Designing a minibinder against a leucine rich repeat variant

Let us begin with the surface the binder had to cover. On our target, a leucine rich repeat variant, it was a mostly helical patch in which aromatic side chains lay among arginines, histidines and glutamates.

The target sequence: MADLAEYADSQLLEDPRTVPLVLRAAESSDDAEVLDNLARCGVTSEVLRKIAHNPAAAEHPLEHLIDLDQRWMTYPVTRRTDLTAEFIDRIARRLTDRTAIFHASSAPRASDETLRYLAGHPSAPPATAEQVAERLGATTMTAA

The starting design, a minibinder of 69 residues: PSLEDVDKMTAKELVAFIRENGEKYGVKIDDDLREIMEEVENDEDYDEESVAPMLQFEAKKIIRKINAQ

Predicted starting complex, target first:
């Protein structure tokens, strides 16, 4: 696969012949620098979602995805189980979009402190507090 | 219906389920839920995985109320 950093400009990403290469790189590249460069060159939302799901994407490109589109990027980023609770908390505290706030409250690695913050957020939809209550209640022992 | 069935449903199936059953079982369609449901119904630029969490959460509330009868 070509080094997409060399192709990262608006002309490249508007060319229909390169779109499949960009999507494949976003989806399957194991090079965090490639993924970071793709996130920074004004790619489509579809490419950004592929980057968000790629386990090779480092925290810096993931934060950039959130900054570009909180509504659609927060869930795929914050659902990842390979992120630290500190990173999730940092993301959560930057959110202003009500849908993103709900999505972050479903993050498996979010700490109880982060969940309580999201539930109390002035922009949080009512479903956020409901979900957080279920998750915090679920921390009781389940003998199932 | 089962809670496990919700995890297998598409966004369109979830929206249809909520539309059909929400009022009957007392699940309120607030502004946030309605906006997501309309985006799915209108085929706006949505991603299945990005819209599913709220839809699944509300659908599960309905199923719990059905099962509690």
């Amino acid at each position: 696969m070509a080094d997409l950093a060399e192709y990262a400009d608006s002309q490249l990403l508007e060319d229909p012949r390169t779109v499949p290469l960009v999507l494949r790189a976003a989806e399957s590249s194991d090079d965090a620098e490639v993924l970071d460069n793709l996130a920074r060159c004004g790619v489509t939302s579809e490419v950004l979602r592929k980057i968000a799901h790629n386990p090779a994407a480092a925290e810096h490109p993931l934060e950039h995805l959130i900054d570009l589109d909180q509504r659609w990027m927060t869930y795929p980023v914050t659902r990842r189980t390979d992120l630290t609770a500190e990173f999730i908390d940092r993301i959560a505290r930057r959110l202003t979009d009500r849908t993103a706030i709900f999505h972050a409250s479903s993050a498996p690695r979010a700490s109880d402190e982060t969940l309580r913050y999201l539930a109390g957020h002035p922009s949080a939809p009512p479903a956020t507090a409901e979900q957080v209550a279920e998750r915090l209640g679920a921390t009781t022992m389940t003998a199932a | 219906p089962s809670l496990e069935d919700v995890d297998k449903m598409t966004a369109k199936e979830l929206v249809a389920f909520i539309r059909e059953n929400g009022e009957k079982y007392g699940v309120k369609i607030d502004d946030d839920l309605r906006e997501i449901m309309e985006e799915v119904e209108n085929d706006e630029d949505y991603d299945e995985e990005s819209v599913a969490p709220m839809l699944q959460f509300e659908a599960k509330k309905i199923i719990r109320k059905i099962n509690a009868q």

Every structure and binding outcome here was computed; none was measured. The starting design had no reliably predicted position on the target. It was our first running best, and a script made each candidate by editing the running best of the moment.

Candidate 1. The D30S+S50A variant was predicted to bind about as well as the running best, so neither edit was kept. It did settle into a definite position, with A50, in the binder's fourth helix, resting against target W72 and making a backbone hydrogen bond to target H103. The binder's S30, in a loop, found no lasting partner.

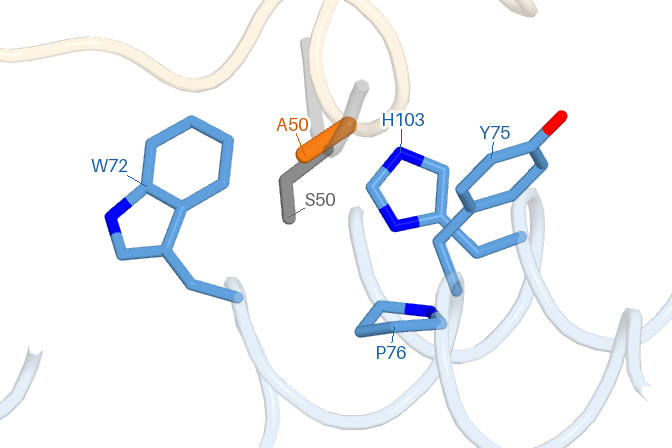
S50A with target W72, Y75, P76 and H103; in close-ups the old side chain is gray, the new one orange and target residues blue. In every panel, a dashed line is a polar contact in that particular model; a bond that most other predictions lack is treated as absent in the text.

Candidate 2. With F57N, the binder was expected to associate less readily than the running best. A large aromatic ring on the fourth helix became a small amide, perhaps giving up useful nonpolar surface, but neither design was placed reliably enough to compare contacts.

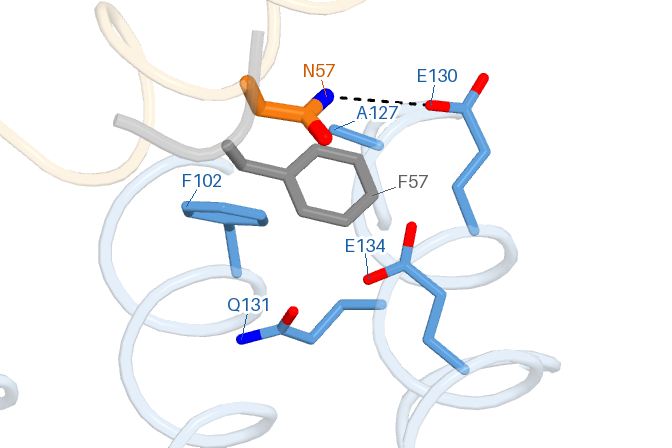
F57N with target F102, A127, E130, Q131 and E134.

Candidate 3. When R64Y was introduced, computed affinity decreased. This removed a positive charge farther along the same helix, one that could have paired with a target carboxylate. With the binding position still uncertain, that remained an inference.

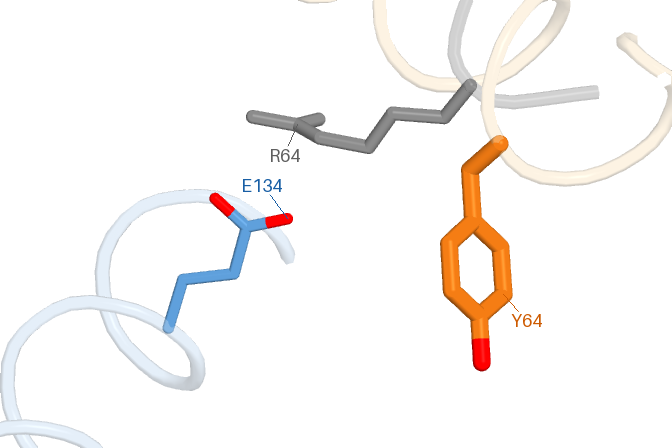
R64Y with target E134.

Candidate 4. According to the prediction, F57E+E58M made the binder worse at holding the target. A nonpolar and an acidic position on the fourth helix effectively traded character. There were no dependable contacts to explain the loss, and neither edit could be blamed alone.

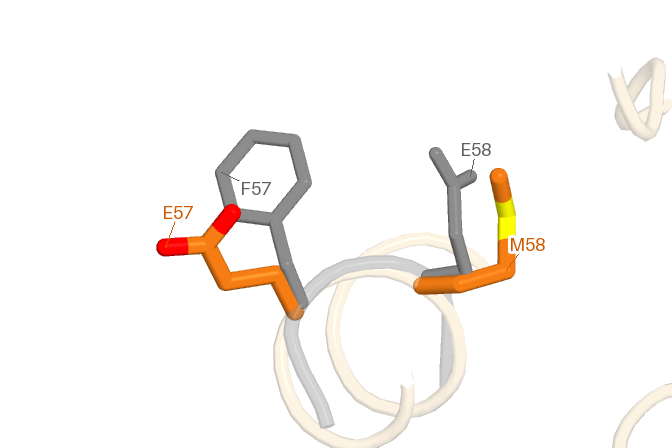
F57E+E58M, with the old binder laid onto the new pose and no target residue close enough to draw.

Candidate 5. The M54Y variant showed modelled binding on par with the running best. Its tyrosine, on the fourth helix, lay against target F102, P125 and A127, plausible nonpolar company for a ring. Yet a defined position again brought no advantage, and the starting design stayed.

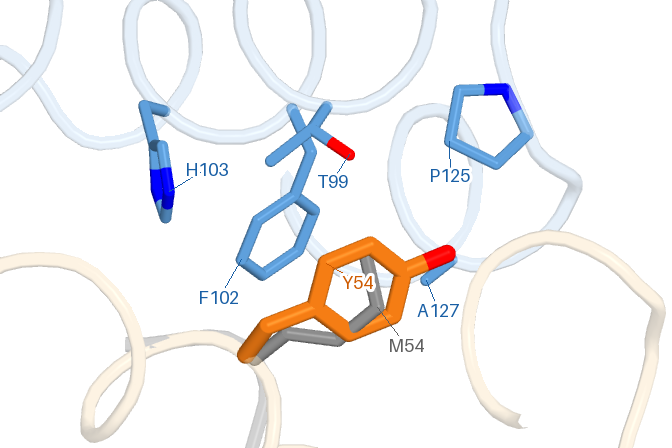
M54Y with target T99, F102, H103, P125 and A127.

Candidate 6. After E49Y+S50L, predicted affinity was reduced. An acid and a small polar residue on the fourth helix both became bulkier and more hydrophobic. Lost charge or added size might have mattered, but no trustworthy contacts emerged to say which.

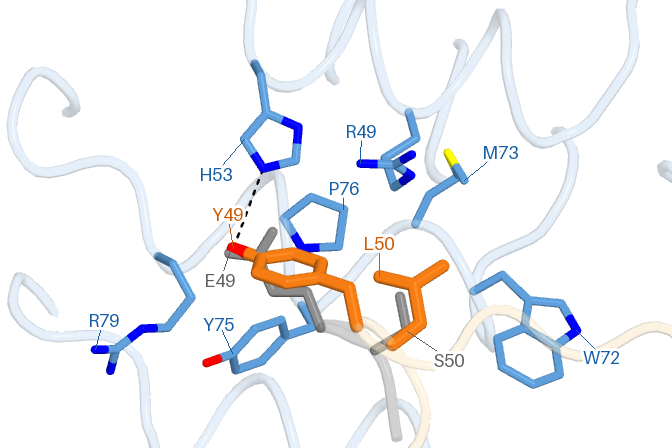
E49Y+S50L with target residues including R49, W72, Y75 and P76.

Candidate 7. The E35W+K61N variant was a weaker binder than the running best in the prediction. The binder lost an acid from its third helix and a base from its fourth. Both were potential salt bridge partners, but its placement stayed unresolved, and so did the cause.

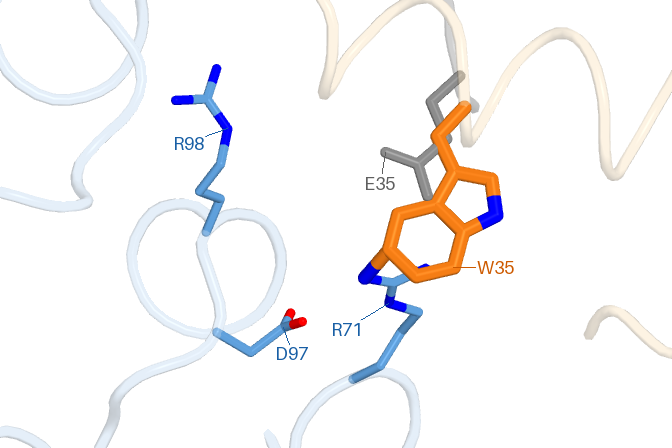
E35W with target R71, D97 and R98.

Candidate 8. With D47Q+E58K, the binder was expected to associate more readily, and this became the running best. It now had a definite position: Q47, in a loop, leaned on target W72, while K58, on the fourth helix, formed a salt bridge with target E130. Reversing that charge may have turned repulsion into attraction, although the two edits were not tested apart.

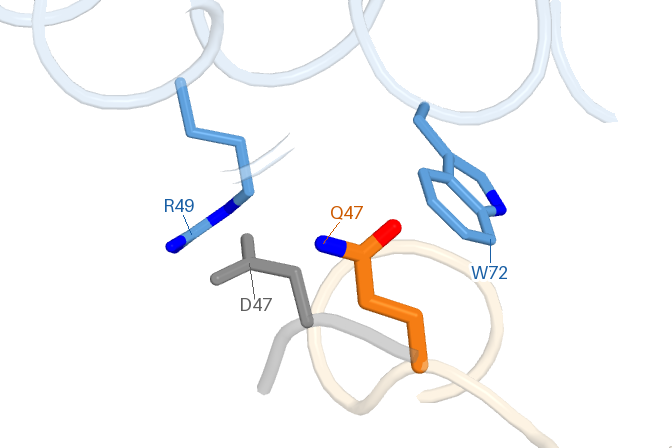
D47Q with target R49 and W72.

Candidate 9. When P53N+M54H+K61L was introduced, computed affinity fell sharply. In the running best, these fourth-helix residues all touched the target: P53 met Y75 and H103, M54 met F102, P125 and A127, and K61 made salt bridges with E130 and E134. Afterwards the binder had no dependable placement. Making two nonpolar contacts polar while removing a paired charge probably mismatched the surface, though each edit's share was unknown.

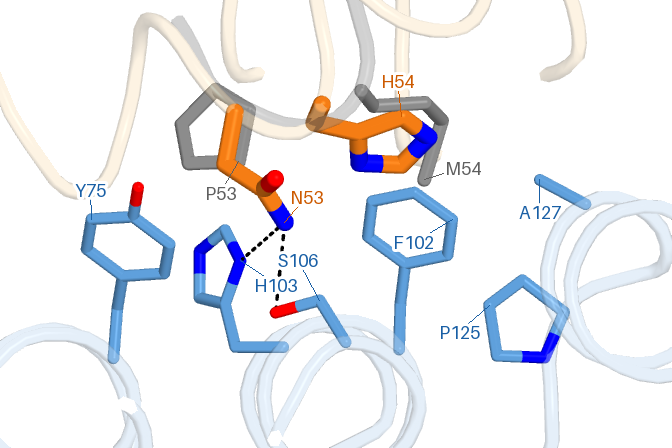
P53N+M54H with target Y75, F102, H103, S106, P125 and A127.

Candidate 10. According to the prediction, K28E+Q47D+S50T made the binder far better at holding the target, and all three edits were carried forward. The restored D47 kept glutamine's contact with target W72 and added a salt bridge to target R49, which a neutral amide cannot make. Binder S50 had hydrogen bonded to target R71 and touched W72; T50 instead rested against R71 and made a backbone hydrogen bond to target H103. Binder loop position 28 had no stable contact either way. The new charge pair and threonine's extra methyl group were plausible contributors, but neither was isolated.

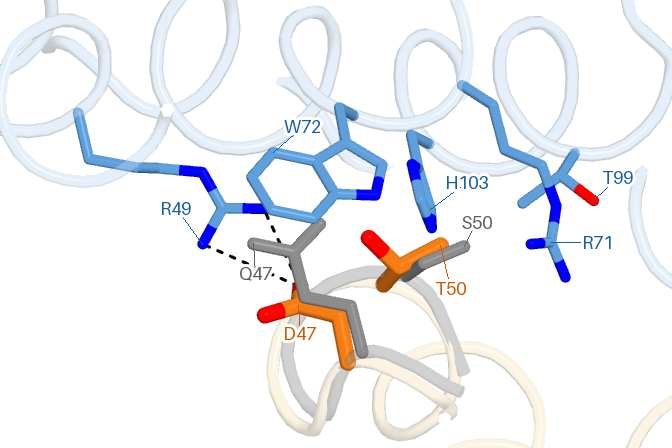
Q47D+S50T with target R49, R71, W72, T99 and H103.

Candidate 11. The D32A+E49R variant showed much weaker modelled binding than the running best. On the binder's third helix, A32 still touched target R98 and P125 but lacked aspartate's salt bridge to R98. Binder E49 had paired with target R49 and touched Y75; its replacement lost the Y75 contact and set one arginine against another. Both edits spoiled a charge match, which likely explained the drop.

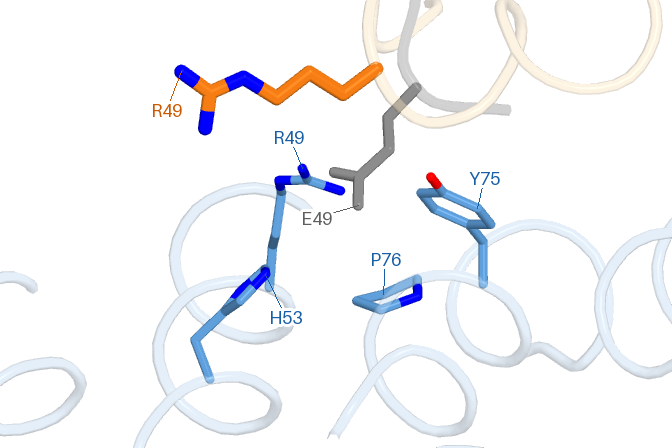
The binder's E49R with target R49, H53, Y75 and P76.

Candidate 12. After M54F, predicted affinity was greatly reduced. Methionine had fitted against target F102, P125 and A127, whereas with phenylalanine the binder could no longer be placed with confidence. A flexible chain may have suited this arrangement better than a rigid ring. Recall, though, that tyrosine did no harm in the starting design, so the cost of a ring may have depended on the ring or on the rest of the binder.

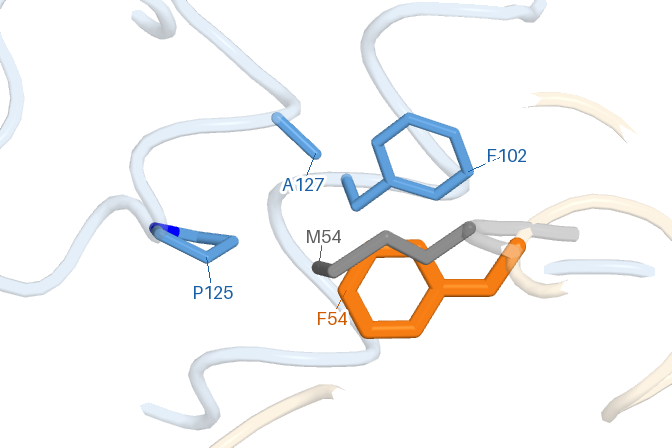
M54F with target F102, P125 and A127.

Candidate 13. The E39F variant was predicted to be a far weaker binder than the running best. E39, on the binder's third helix, had formed a salt bridge with target R71. Phenylalanine offered no charge, and the binder lost its defined position, suggesting that this pair helped anchor it.

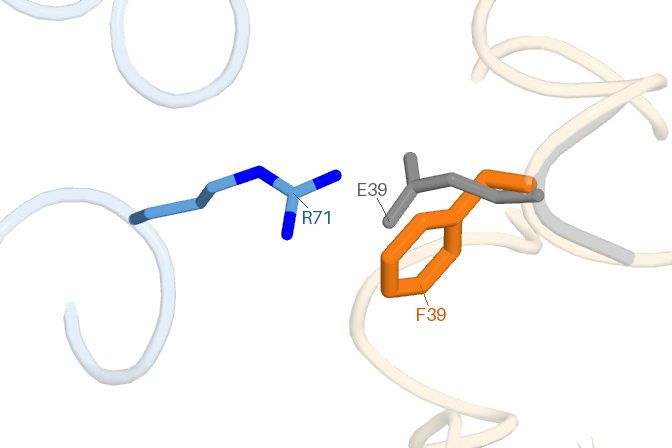
E39F with target R71, the variant laid onto the earlier design's pose.

Candidate 14. With I36S, the binder was expected to associate more readily than the running best, and the edit was kept. A branched hydrophobic residue on the third helix became small and polar. Neither residue touched the target consistently, so contacts did not explain the gain.

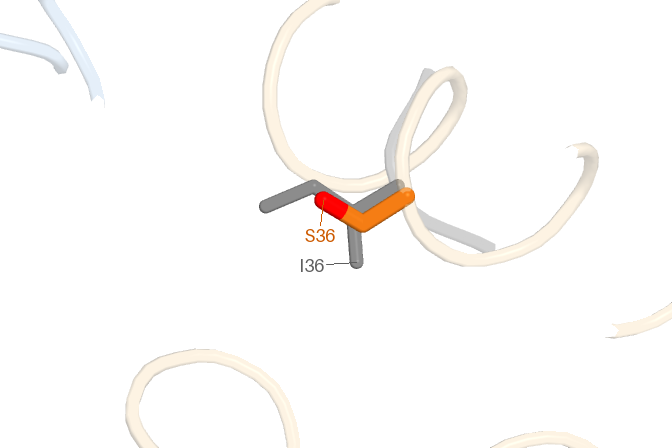
I36S, with no target residue close enough to draw.

Candidate 15. When D47W was introduced, computed affinity dropped steeply. The loop's tryptophan lay against target S45, R49 and W72, but aspartate's salt bridge to R49 was gone. Elsewhere, binder E35 gained a salt bridge with target R98, and binder E49 lost touch with target P76. The new contacts apparently could not make up for the missing charge pair.

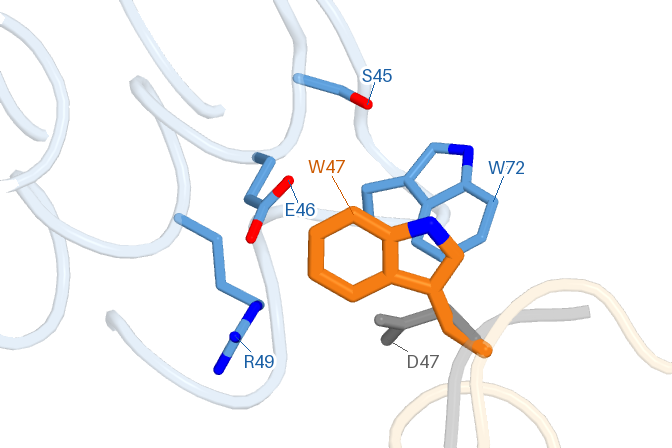
D47W with target S45, E46, R49 and W72.

Candidate 16. According to the prediction, E44P made the binder better at holding the target, and it became the running best. This loop position had no persistent target contact before or after. Meanwhile, binder E49 lost contact with target Y75 and P76, and binder M54 with target P125. Proline may have stiffened the loop usefully, but the contacts did not account for the improvement.

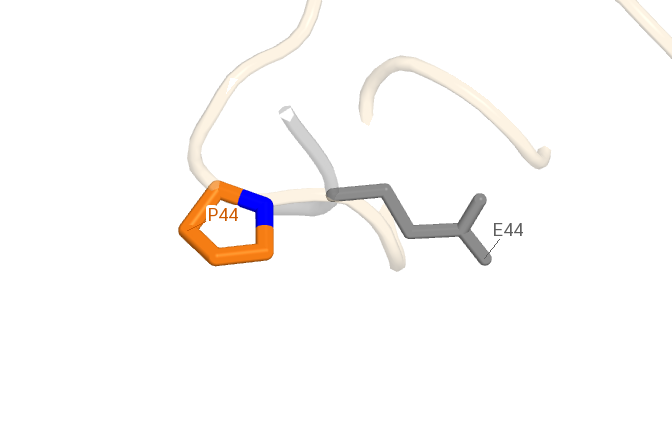
E44P, with the old binder laid onto the new pose and no target residue near enough to draw.

That candidate was the best overall, with a confidently modelled interface and far better predicted binding than the start. It carried K28E+I36S+E44P+S50T+E58K, position 47 having returned to aspartate.

Its sequence: PSLEDVDKMTAKELVAFIRENGEKYGVEIDDDLRESMEEVENDPDYDEETVAPMLQFKAKKIIRKINAQ

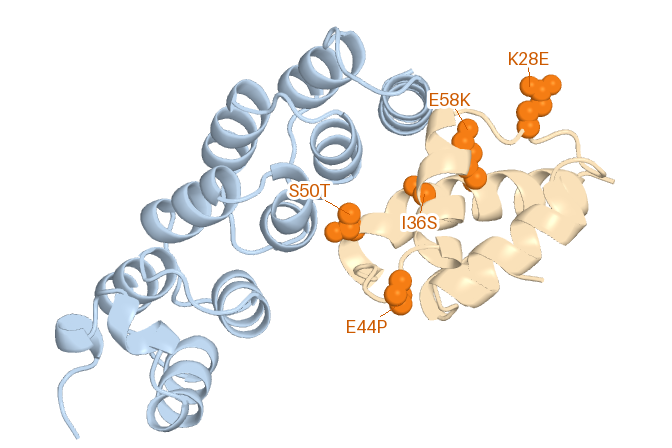
The whole final complex, with the target pale blue, the binder pale orange and side chains that differ from the start as orange spheres.

So what did this target want? The predictions favored acids facing its arginines: binder D32 at R98, E39 at R71, and D47 and E49 at R49. They favored bases facing its glutamates, with binder K61 at E130 and R64 at E134. Binder K58 was retained, although its salt bridge was absent from the final interface.

Between those charges, the favored design set a compact T50 against target R71 and H103, P53 against target Y75 and H103, a flexible M54 against target F102 and A127, and an aromatic F57 across target F102, A127, E130, Q131 and E134. Away from direct contact, the predictions preferred binder S36 and P44, for uncertain reasons. They argued against removing or reversing paired charges, trading the acids at binder positions 39 and 47 for aromatic bulk, putting phenylalanine at 54, or making the fourth helix's nonpolar contacts polar.